# Fitting a minibinder to a ferredoxin oxidoreductase subunit

This site mixes several kinds of chemistry. Glycine-rich loops expose backbone groups that need hydrogen-bond partners, nearby helices offer nonpolar surface, and lysines and arginines add positive charge. A binder has to cover the greasy parts without stranding the polar ones.

The target is the gamma subunit of 2-oxoacid:ferredoxin oxidoreductase from an Oscillospiraceae bacterium, and the binder is a 73-residue miniprotein. Every structure and outcome here is computed by a structure prediction model, with nothing measured in a lab.

Target sequence: MAVNHQITIAGFGGQGIQFTGKFLIYAGMKAGYEVSCIPSYGPEMRGGTSACFVVVSDDKIGSPIFSDPSILIAMNGPSFDKYEMTTASGGYTFVDSSLVERKSTREDVTTVYVPATRVAKENGISSLANMVMVGKILKETGIFTYELMEEVMPKLVSAKRPQMIETNLKAIRLGMEL

Starting binder: GDKEIEKLLKELSKIEDVQEQYFKVKEFIKGKSKEEIEEIIEKMFDKIPKFFPDPDRNANLSFVLQQILVEVQ

The predicted pose of the binder on its target:
Amino acid sequence: MAVNHQITIAGFGGQGIQFTGKFLIYAGMKAGYEVSCIPSYGPEMRGGTSACFVVVSDDKIGSPIFSDPSILIAMNGPSFDKYEMTTASGGYTFVDSSLVERKSTREDVTTVYVPATRVAKENGISSLANMVMVGKILKETGIFTYELMEEVMPKLVSAKRPQMIETNLKAIRLGMEL
Amino acid sequence: GDKEIEKLLKELSKIEDVQEQYFKVKEFIKGKSKEEIEEIIEKMFDKIPKFFPDPDRNANLSFVLQQILVEVQ
């Protein structure tokens, strides 16, 4: 059937929100999809909410704007509070359970609690909780393959720094194993 | 110049929290052009080993810088 992923990624500045959005865009393009990304940098950058709104579709994107994501990625409590109720019925909400203790009351959404920050910290890669989250998303939704992640990472991270490429890919693998 | 970048890296080496490091770099680059920011960050990458000998701290600051490069595109 048709592919149409509407993805809200939300968190604090420094949690890799825009990097994750761009990574998903590059993955979508490499897979042959139509893509769009609308970043939100609002006044919440320091200590507030940053967001990126991503569409990945096998058909033309009429409007890049949506209010009911099929996938929500909430990297912290304020983002979960702000966006939890926006997830479309039948969709997914991924939330970093290292930072958020509250459980969703949504019975019509698959809510996945991912200890992304804790796992990143335990593995010495505390700045890559976002990529641990991506790994779990691949595992739960099948949106993209791991092999596609390998193809795309060099587009975002300089080939001059290959250890950064491998470390991002390791973070994805860690998330896939959760 | 290089002197200001080394001063920044020395200050960053005293900060444990990667999110605090992120905002410190964002403050330093505020108001600069995309090209200036890219040049500053590339110089920071070159100098990180001097100020961040611990491999985990080296890697984590490197990823903070990579996030910022993506944001300025």

Each design mutates the baseline, the best binder up to that point, and is compared with it.

## The contact face of helices 3 and 4

Design 1. Binder Phe45, in helix 3, rests against target Arg161. What is F45Y likely to do to binding?

Prediction: Likely diminish it. Tyr45 still lies against that arginine, and its hydroxyl gains no partner on the target. Elsewhere, binder Gln73 loses its hydrogen bond to target Lys22, but the local contacts offer no clear explanation.

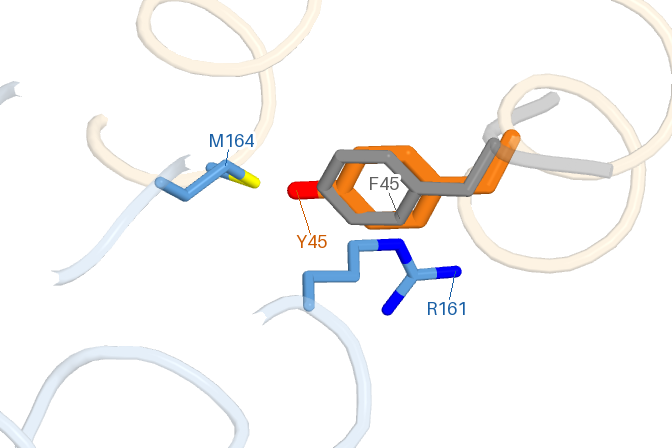
F45Y beside target Arg161 and Met164, with the old side chain gray, the new one orange and target residues blue. The close-ups each come from a single predicted structure, whose polar contacts are dashed; a bond that most other predictions lack is treated as absent in the text.

Design 2. In helix 4, binder Asn60 hydrogen-bonds the backbone of target Gly124, Ser126 and Ser127, while binder Glu71 leans on target Gln18. Does N60S/E71L weaken or strengthen modelled binding?

Prediction: Weakens it greatly. The model no longer places the binder with confidence. Serine may be too short to replace the amide's network, though Leu71 could share the blame.

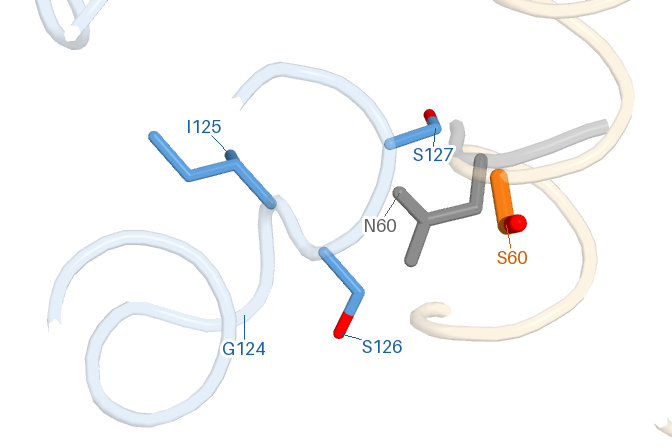
N60S with target Gly124, Ile125, Ser126 and Ser127.

Design 3. Binder Gln66, in helix 4, lies against target Phe19, Val157 and Met164 and hydrogen-bonds the backbone of target Leu156. If the baseline acquires Q66F, which way would predicted binding move?

Prediction: Sharply downward, most likely. No reliable pose emerges. Despite the greasy neighbours, the spot seems to need a polar tip for the backbone, which a phenyl ring lacks.

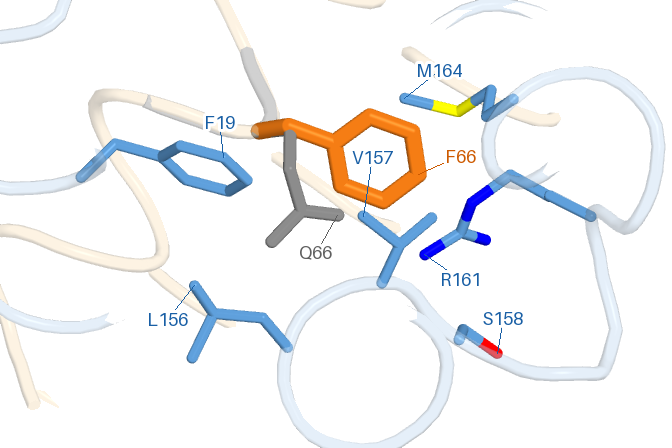
Q66F laid onto the baseline pose, near target Phe19, Leu156, Val157 and Met164.

## Position 63 and the flanking contacts

Design 4. Binder Phe63, in helix 4, presses against target Leu128, Met164 and Thr167. Would F63A be a predicted gain or loss for binding?

Prediction: A gain. Ala63 touches only target Leu128, while binder Asp46 now meets target Lys160 and binder Gln67 reaches target Phe19. The large nonpolar ring may have suited this partly polar hollow poorly. F63A enters the baseline.

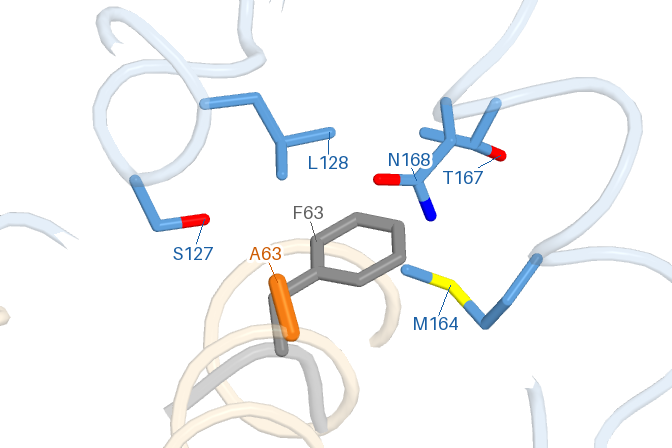
F63A among target Leu128, Met164, Thr167 and Asn168.

Design 5. Binder Ile48, in helix 3, grazes target Arg161, and binder Ala63 touches target Leu128. Does I48A/A63L do anything to computed binding?

Prediction: Yes, it weakens it greatly. Leu63 adds contact with target Met164, Ala48 has no lasting target contact, and binder Asp46 loses its salt bridge to target Lys160. Greasy bulk at 63 may again fit poorly, or removing Ile48 may loosen helix 3.

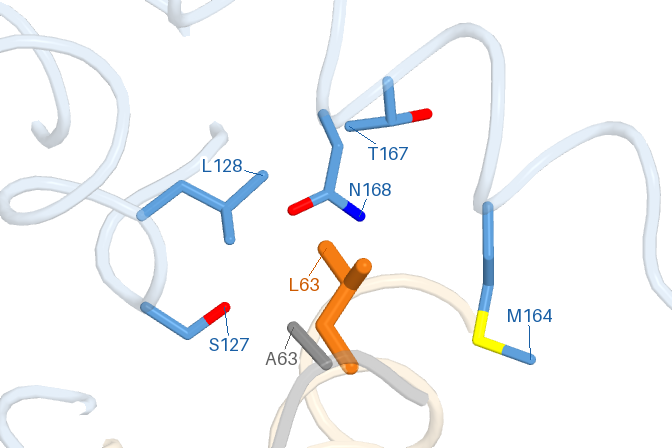
A63L among target Leu128, Met164, Thr167 and Asn168.

Design 6. Binder Tyr22, in helix 2, covers target Gly13 and Gly14, while binder Glu42, in helix 3, brushes target Ser158 and Lys160. Is Y22R/E42Q expected to hold the target more firmly than the baseline does?

Prediction: No, far less firmly. The binder's placement becomes uncertain. Arginine may be a poor substitute for a flat ring over glycines, and Gln42 gives up a negative charge near a lysine. Either could matter.

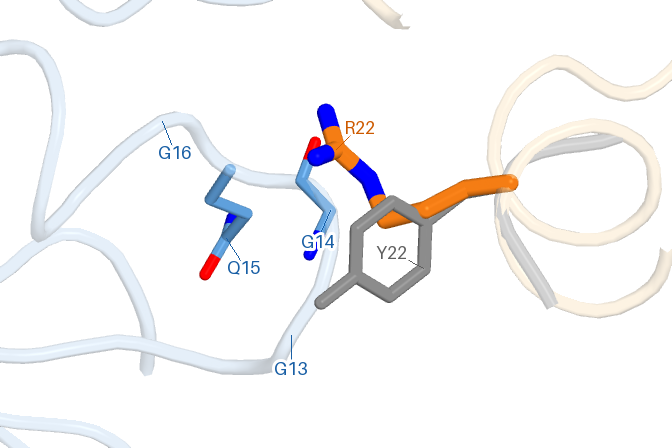
Y22R laid onto the baseline pose, near target Gly13, Gly14, Gln15 and Gly16.

Design 7. Binder Glu71, at the end of helix 4, leans on target Gln18. What is E71D likely to do to binding?

Prediction: Likely diminish it. Asp71 loses that contact, although its backbone hydrogen-bonds target Tyr41. The charge is unchanged, so the shorter reach is a plausible cause.

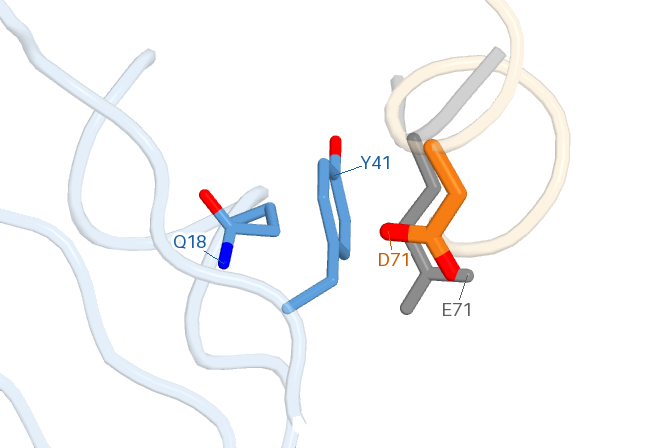
E71D with target Gln18 and Tyr41.

Design 8. Binder Ala63 touches only target Leu128. Does A63H weaken or strengthen modelled binding?

Prediction: Strengthens it. His63 nestles against target Leu128 and Met164 and hydrogen-bonds target Thr167 and Asn168. Its polar ring apparently fills the hollow while satisfying groups that phenylalanine and leucine cannot. His63 is carried forward.

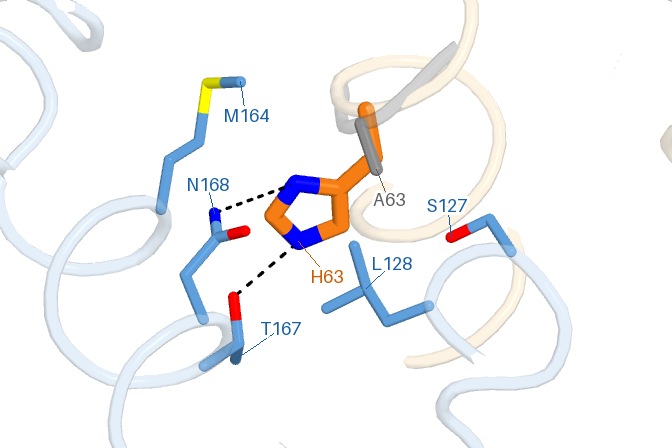
A63H among target Leu128, Met164, Thr167 and Asn168.

## The ends of helix 4 and the rim

Design 9. Binder Val70, late in helix 4, sits against target Phe19 and Lys22. If the baseline acquires V70F, which way would predicted binding move?

Prediction: Sharply downward, most likely. Phe70 also reaches target Leu156, but hydrogen bonds vanish from binder Gln66, Glu71 and Gln73. In this setting, the ring may push its neighbours out of position.

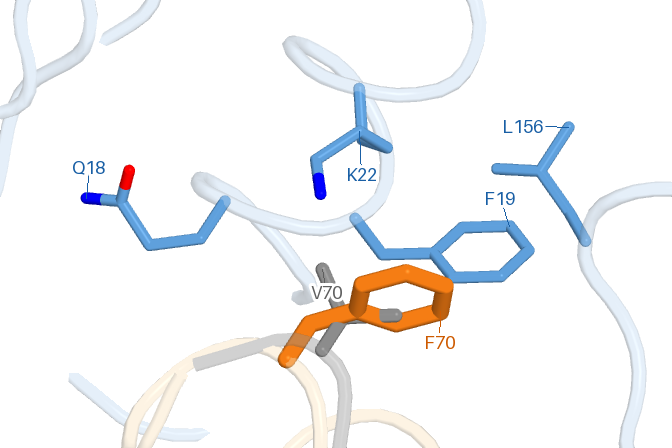
V70F beside target Gln18, Phe19, Lys22 and Leu156.

Design 10. Binder Glu42 now forms a salt bridge with target Arg161, and binder Glu71 contacts target Gln18 and Tyr41. Would E42P/E71Q be a predicted gain or loss for binding?

Prediction: A large loss. The model cannot settle on a trustworthy complex. Proline may distort helix 3, and both mutations remove negative charge from a binder facing a basic site. Their effects cannot be separated.

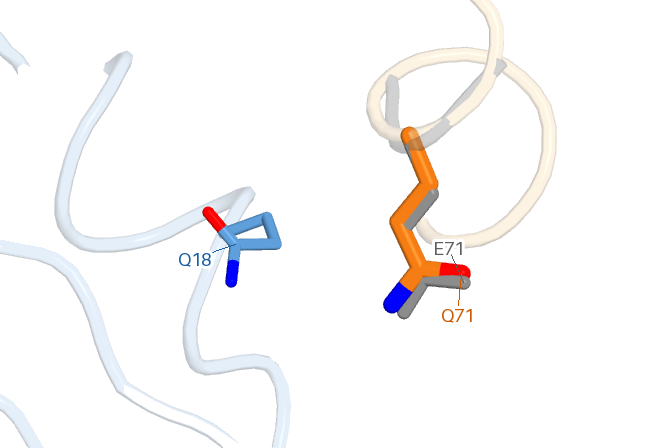
E71Q laid onto the baseline pose, beside target Gln18.

Design 11. Binder Glu20, in helix 2, only skims target Arg46. Does E20D do anything to computed binding?

Prediction: Not really, it is neutral. Asp20 forms a salt bridge with that arginine, but such a pairing at the rim probably competes with water and adds little. The baseline keeps Glu20.

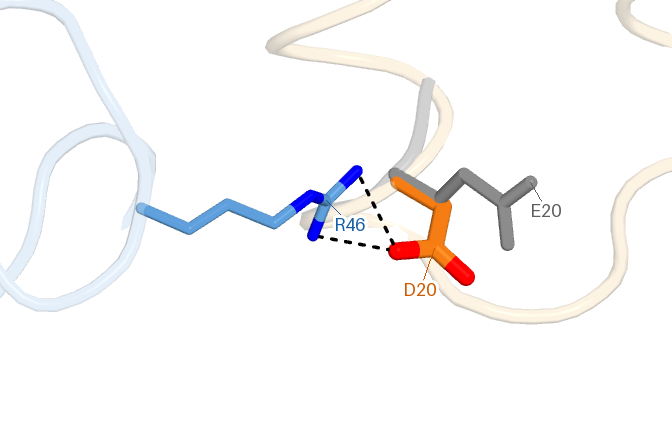
E20D beside target Arg46.

Design 12. Binder Ala59, early in helix 4, has no consistent target contact, and binder Val70 sits against target Phe19 and Lys22. Is A59I/V70F expected to hold the target more firmly than the baseline does?

Prediction: Yes, more firmly. Ile59 settles against target Gln163, Met164 and Thr167, Phe70 reaches target Leu156, and binder Phe45 spreads onto target Ser158 and Lys160. Since V70F alone fares badly, Ile59 seems to make the difference, perhaps by seating the helix so that the ring fits. Ile59 is untested alone, and both mutations enter the baseline.

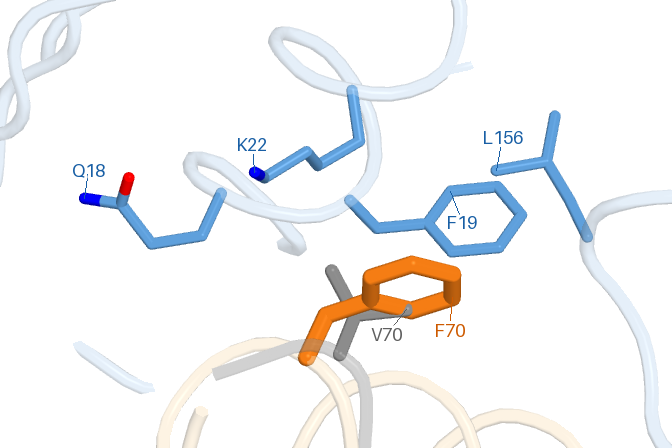
V70F, made together with A59I, beside target Gln18, Phe19, Lys22 and Leu156.

Design 13. Binder Asn58, early in helix 4, hydrogen-bonds target Arg161. What is N58T likely to do to binding?

Prediction: Likely diminish it. Thr58 keeps no regular contact with the target, and binder Phe45 and Asp46 slip off target Lys160. The longer amide probably helps hold this target loop against the binder.

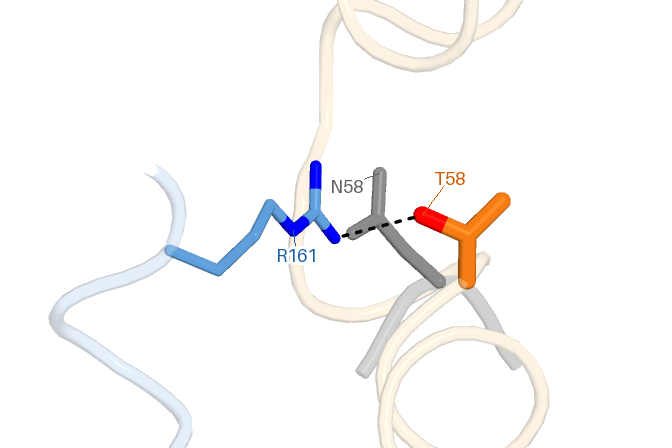
N58T beside target Arg161.

## The middle of helix 4 and its neighbours

Design 14. Binder Gln66 lies against target Phe19, Val157 and Met164, and now hydrogen-bonds the backbone of target Ser158. Does Q66A weaken or strengthen modelled binding?

Prediction: Weakens it. Ala66 scarcely reaches target Met164, and binder Phe45 loses much of its footing. As with phenylalanine, the missing polar tip is a likely cause, here compounded by lost packing.

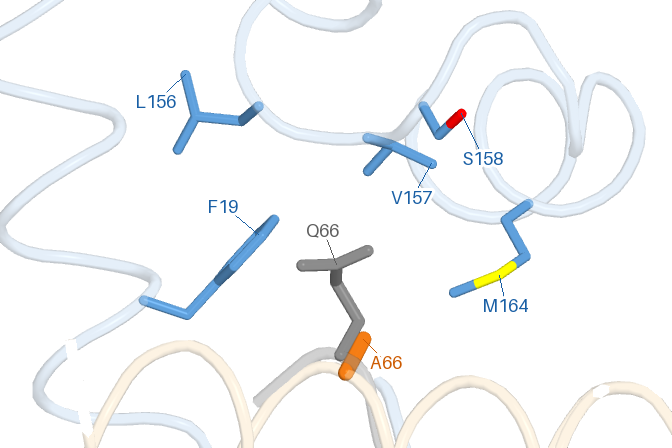
Q66A near target Phe19, Val157, Ser158 and Met164.

Design 15. Binder Gln67 touches target Gly16 and Phe19 and hydrogen-bonds the backbone of target Ser127. If the baseline acquires Q67L, which way would predicted binding move?

Prediction: Sharply downward, most likely. Leu67 lies on target Gly14 and Gly16 but cannot make the hydrogen bond. It probably covers polar backbone without offering it a partner.

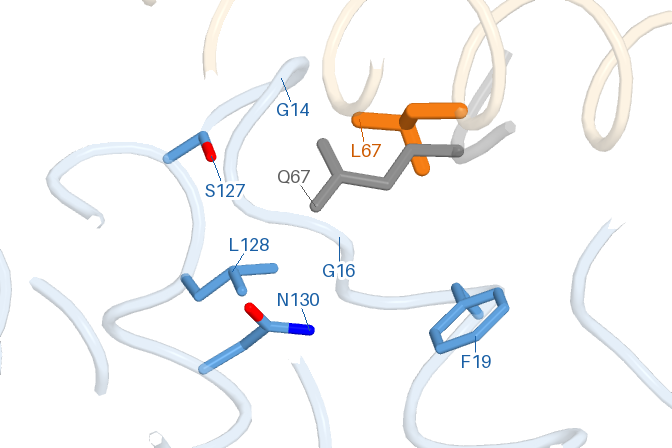
Q67L near target Gly14, Gly16, Phe19 and Ser127.

Design 16. Binder Phe45 now spans target Ser158, Lys160, Arg161 and Met164. Would F45Y be a predicted gain or loss on this baseline?

Prediction: Neither one. Tyr45 retains only target Arg161, and the contacts do not explain why that costs so little here. The hydroxyl helps in neither setting, and Phe45 stays.

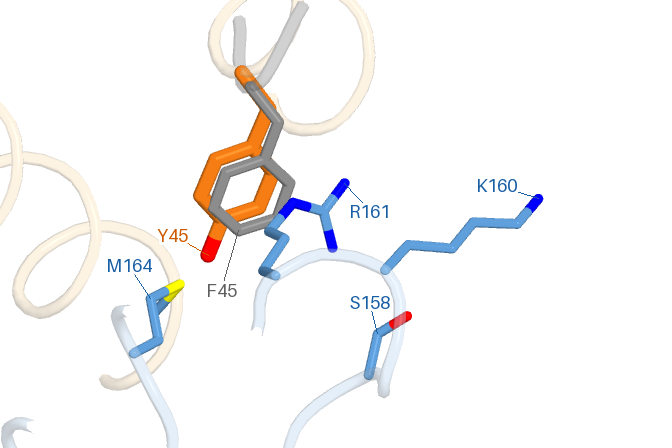
F45Y beside target Ser158, Lys160, Arg161 and Met164.

Design 17. Binder Glu42 again just brushes target Ser158 and Lys160, while binder Gln66 bridges target Phe19, Val157, Met164 and the Ser158 backbone. Does E42A/Q66E do anything to computed binding?

Prediction: Yes, it weakens it greatly. The binder shifts, and neither new residue stays in touch with the target. Glutamate cannot donate a hydrogen bond as glutamine does and is costly to bury, though Ala42 may also contribute.

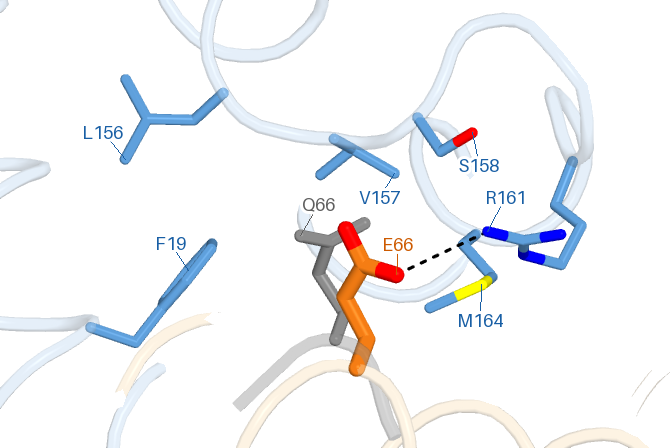
Q66E near target Phe19, Val157, Ser158 and Met164.

Design 18. Binder His63 touches target Leu128 and Met164 and hydrogen-bonds target Thr167 and Asn168. Binder Phe70 covers target Phe19, Lys22 and Leu156. Is H63N/F70Y expected to hold the target more firmly than the baseline does?

Prediction: No, about as firmly. Asn63 keeps the packing and hydrogen-bonds target Ser127 and Asn168. Tyr70 adds contact with target Gln18 and a hydrogen bond to the target Leu156 backbone. Each may preserve its predecessor's role, or their effects may cancel. The baseline stands.

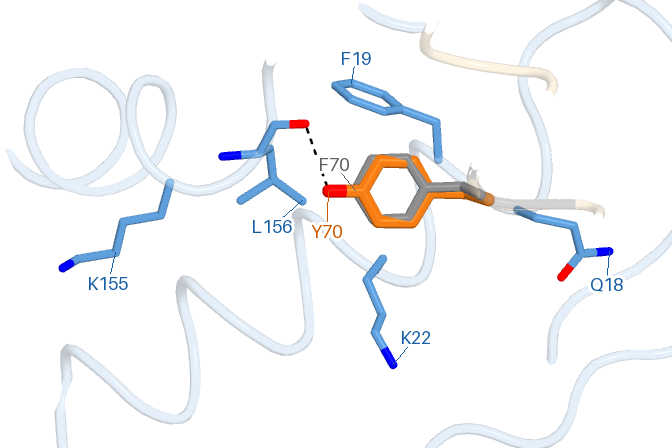
F70Y beside target Gln18, Phe19, Lys22 and Leu156.

## What this target wants

The best binder is design 12, which differs from the start by A59I/F63H/V70F. It is predicted to bind far better than the starting binder, with a confidently modelled interface.

Final binder: GDKEIEKLLKELSKIEDVQEQYFKVKEFIKGKSKEEIEEIIEKMFDKIPKFFPDPDRNINLSHVLQQILFEVQ

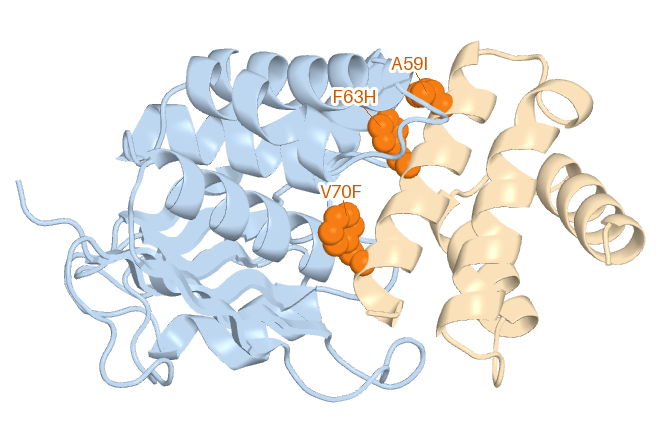
The final complex, with the target pale blue, the binder pale orange and side chains that differ from the start as orange spheres.

The predictions favor an interface carried by binder helix 4, with amides facing the target's loops. Gln66 and Gln67 pair with target backbone, and Asn58 holds target Arg161. Asn60 also appears important, although it is changed only alongside another residue.

At binder position 63, they favor a side chain that both packs and hydrogen-bonds: histidine, or asparagine when paired with Tyr70. They favor isoleucine at 59, against target Met164 and Thr167, and accept an aromatic ring at 70 in its company. Around this core, the best design keeps Tyr22 over the target's glycines, Phe45 and Asp46 against target Lys160, and Glu71 long enough to reach target Gln18.

The predictions argue against nonpolar replacements at 66 and 67, large greasy residues at 63, shorter side chains at 58 and 71, and Phe70 without Ile59. Charge at 66 is also suspect. Extra contacts alone are a poor guide here, and the favored designs add packing while keeping the target's polar groups partnered.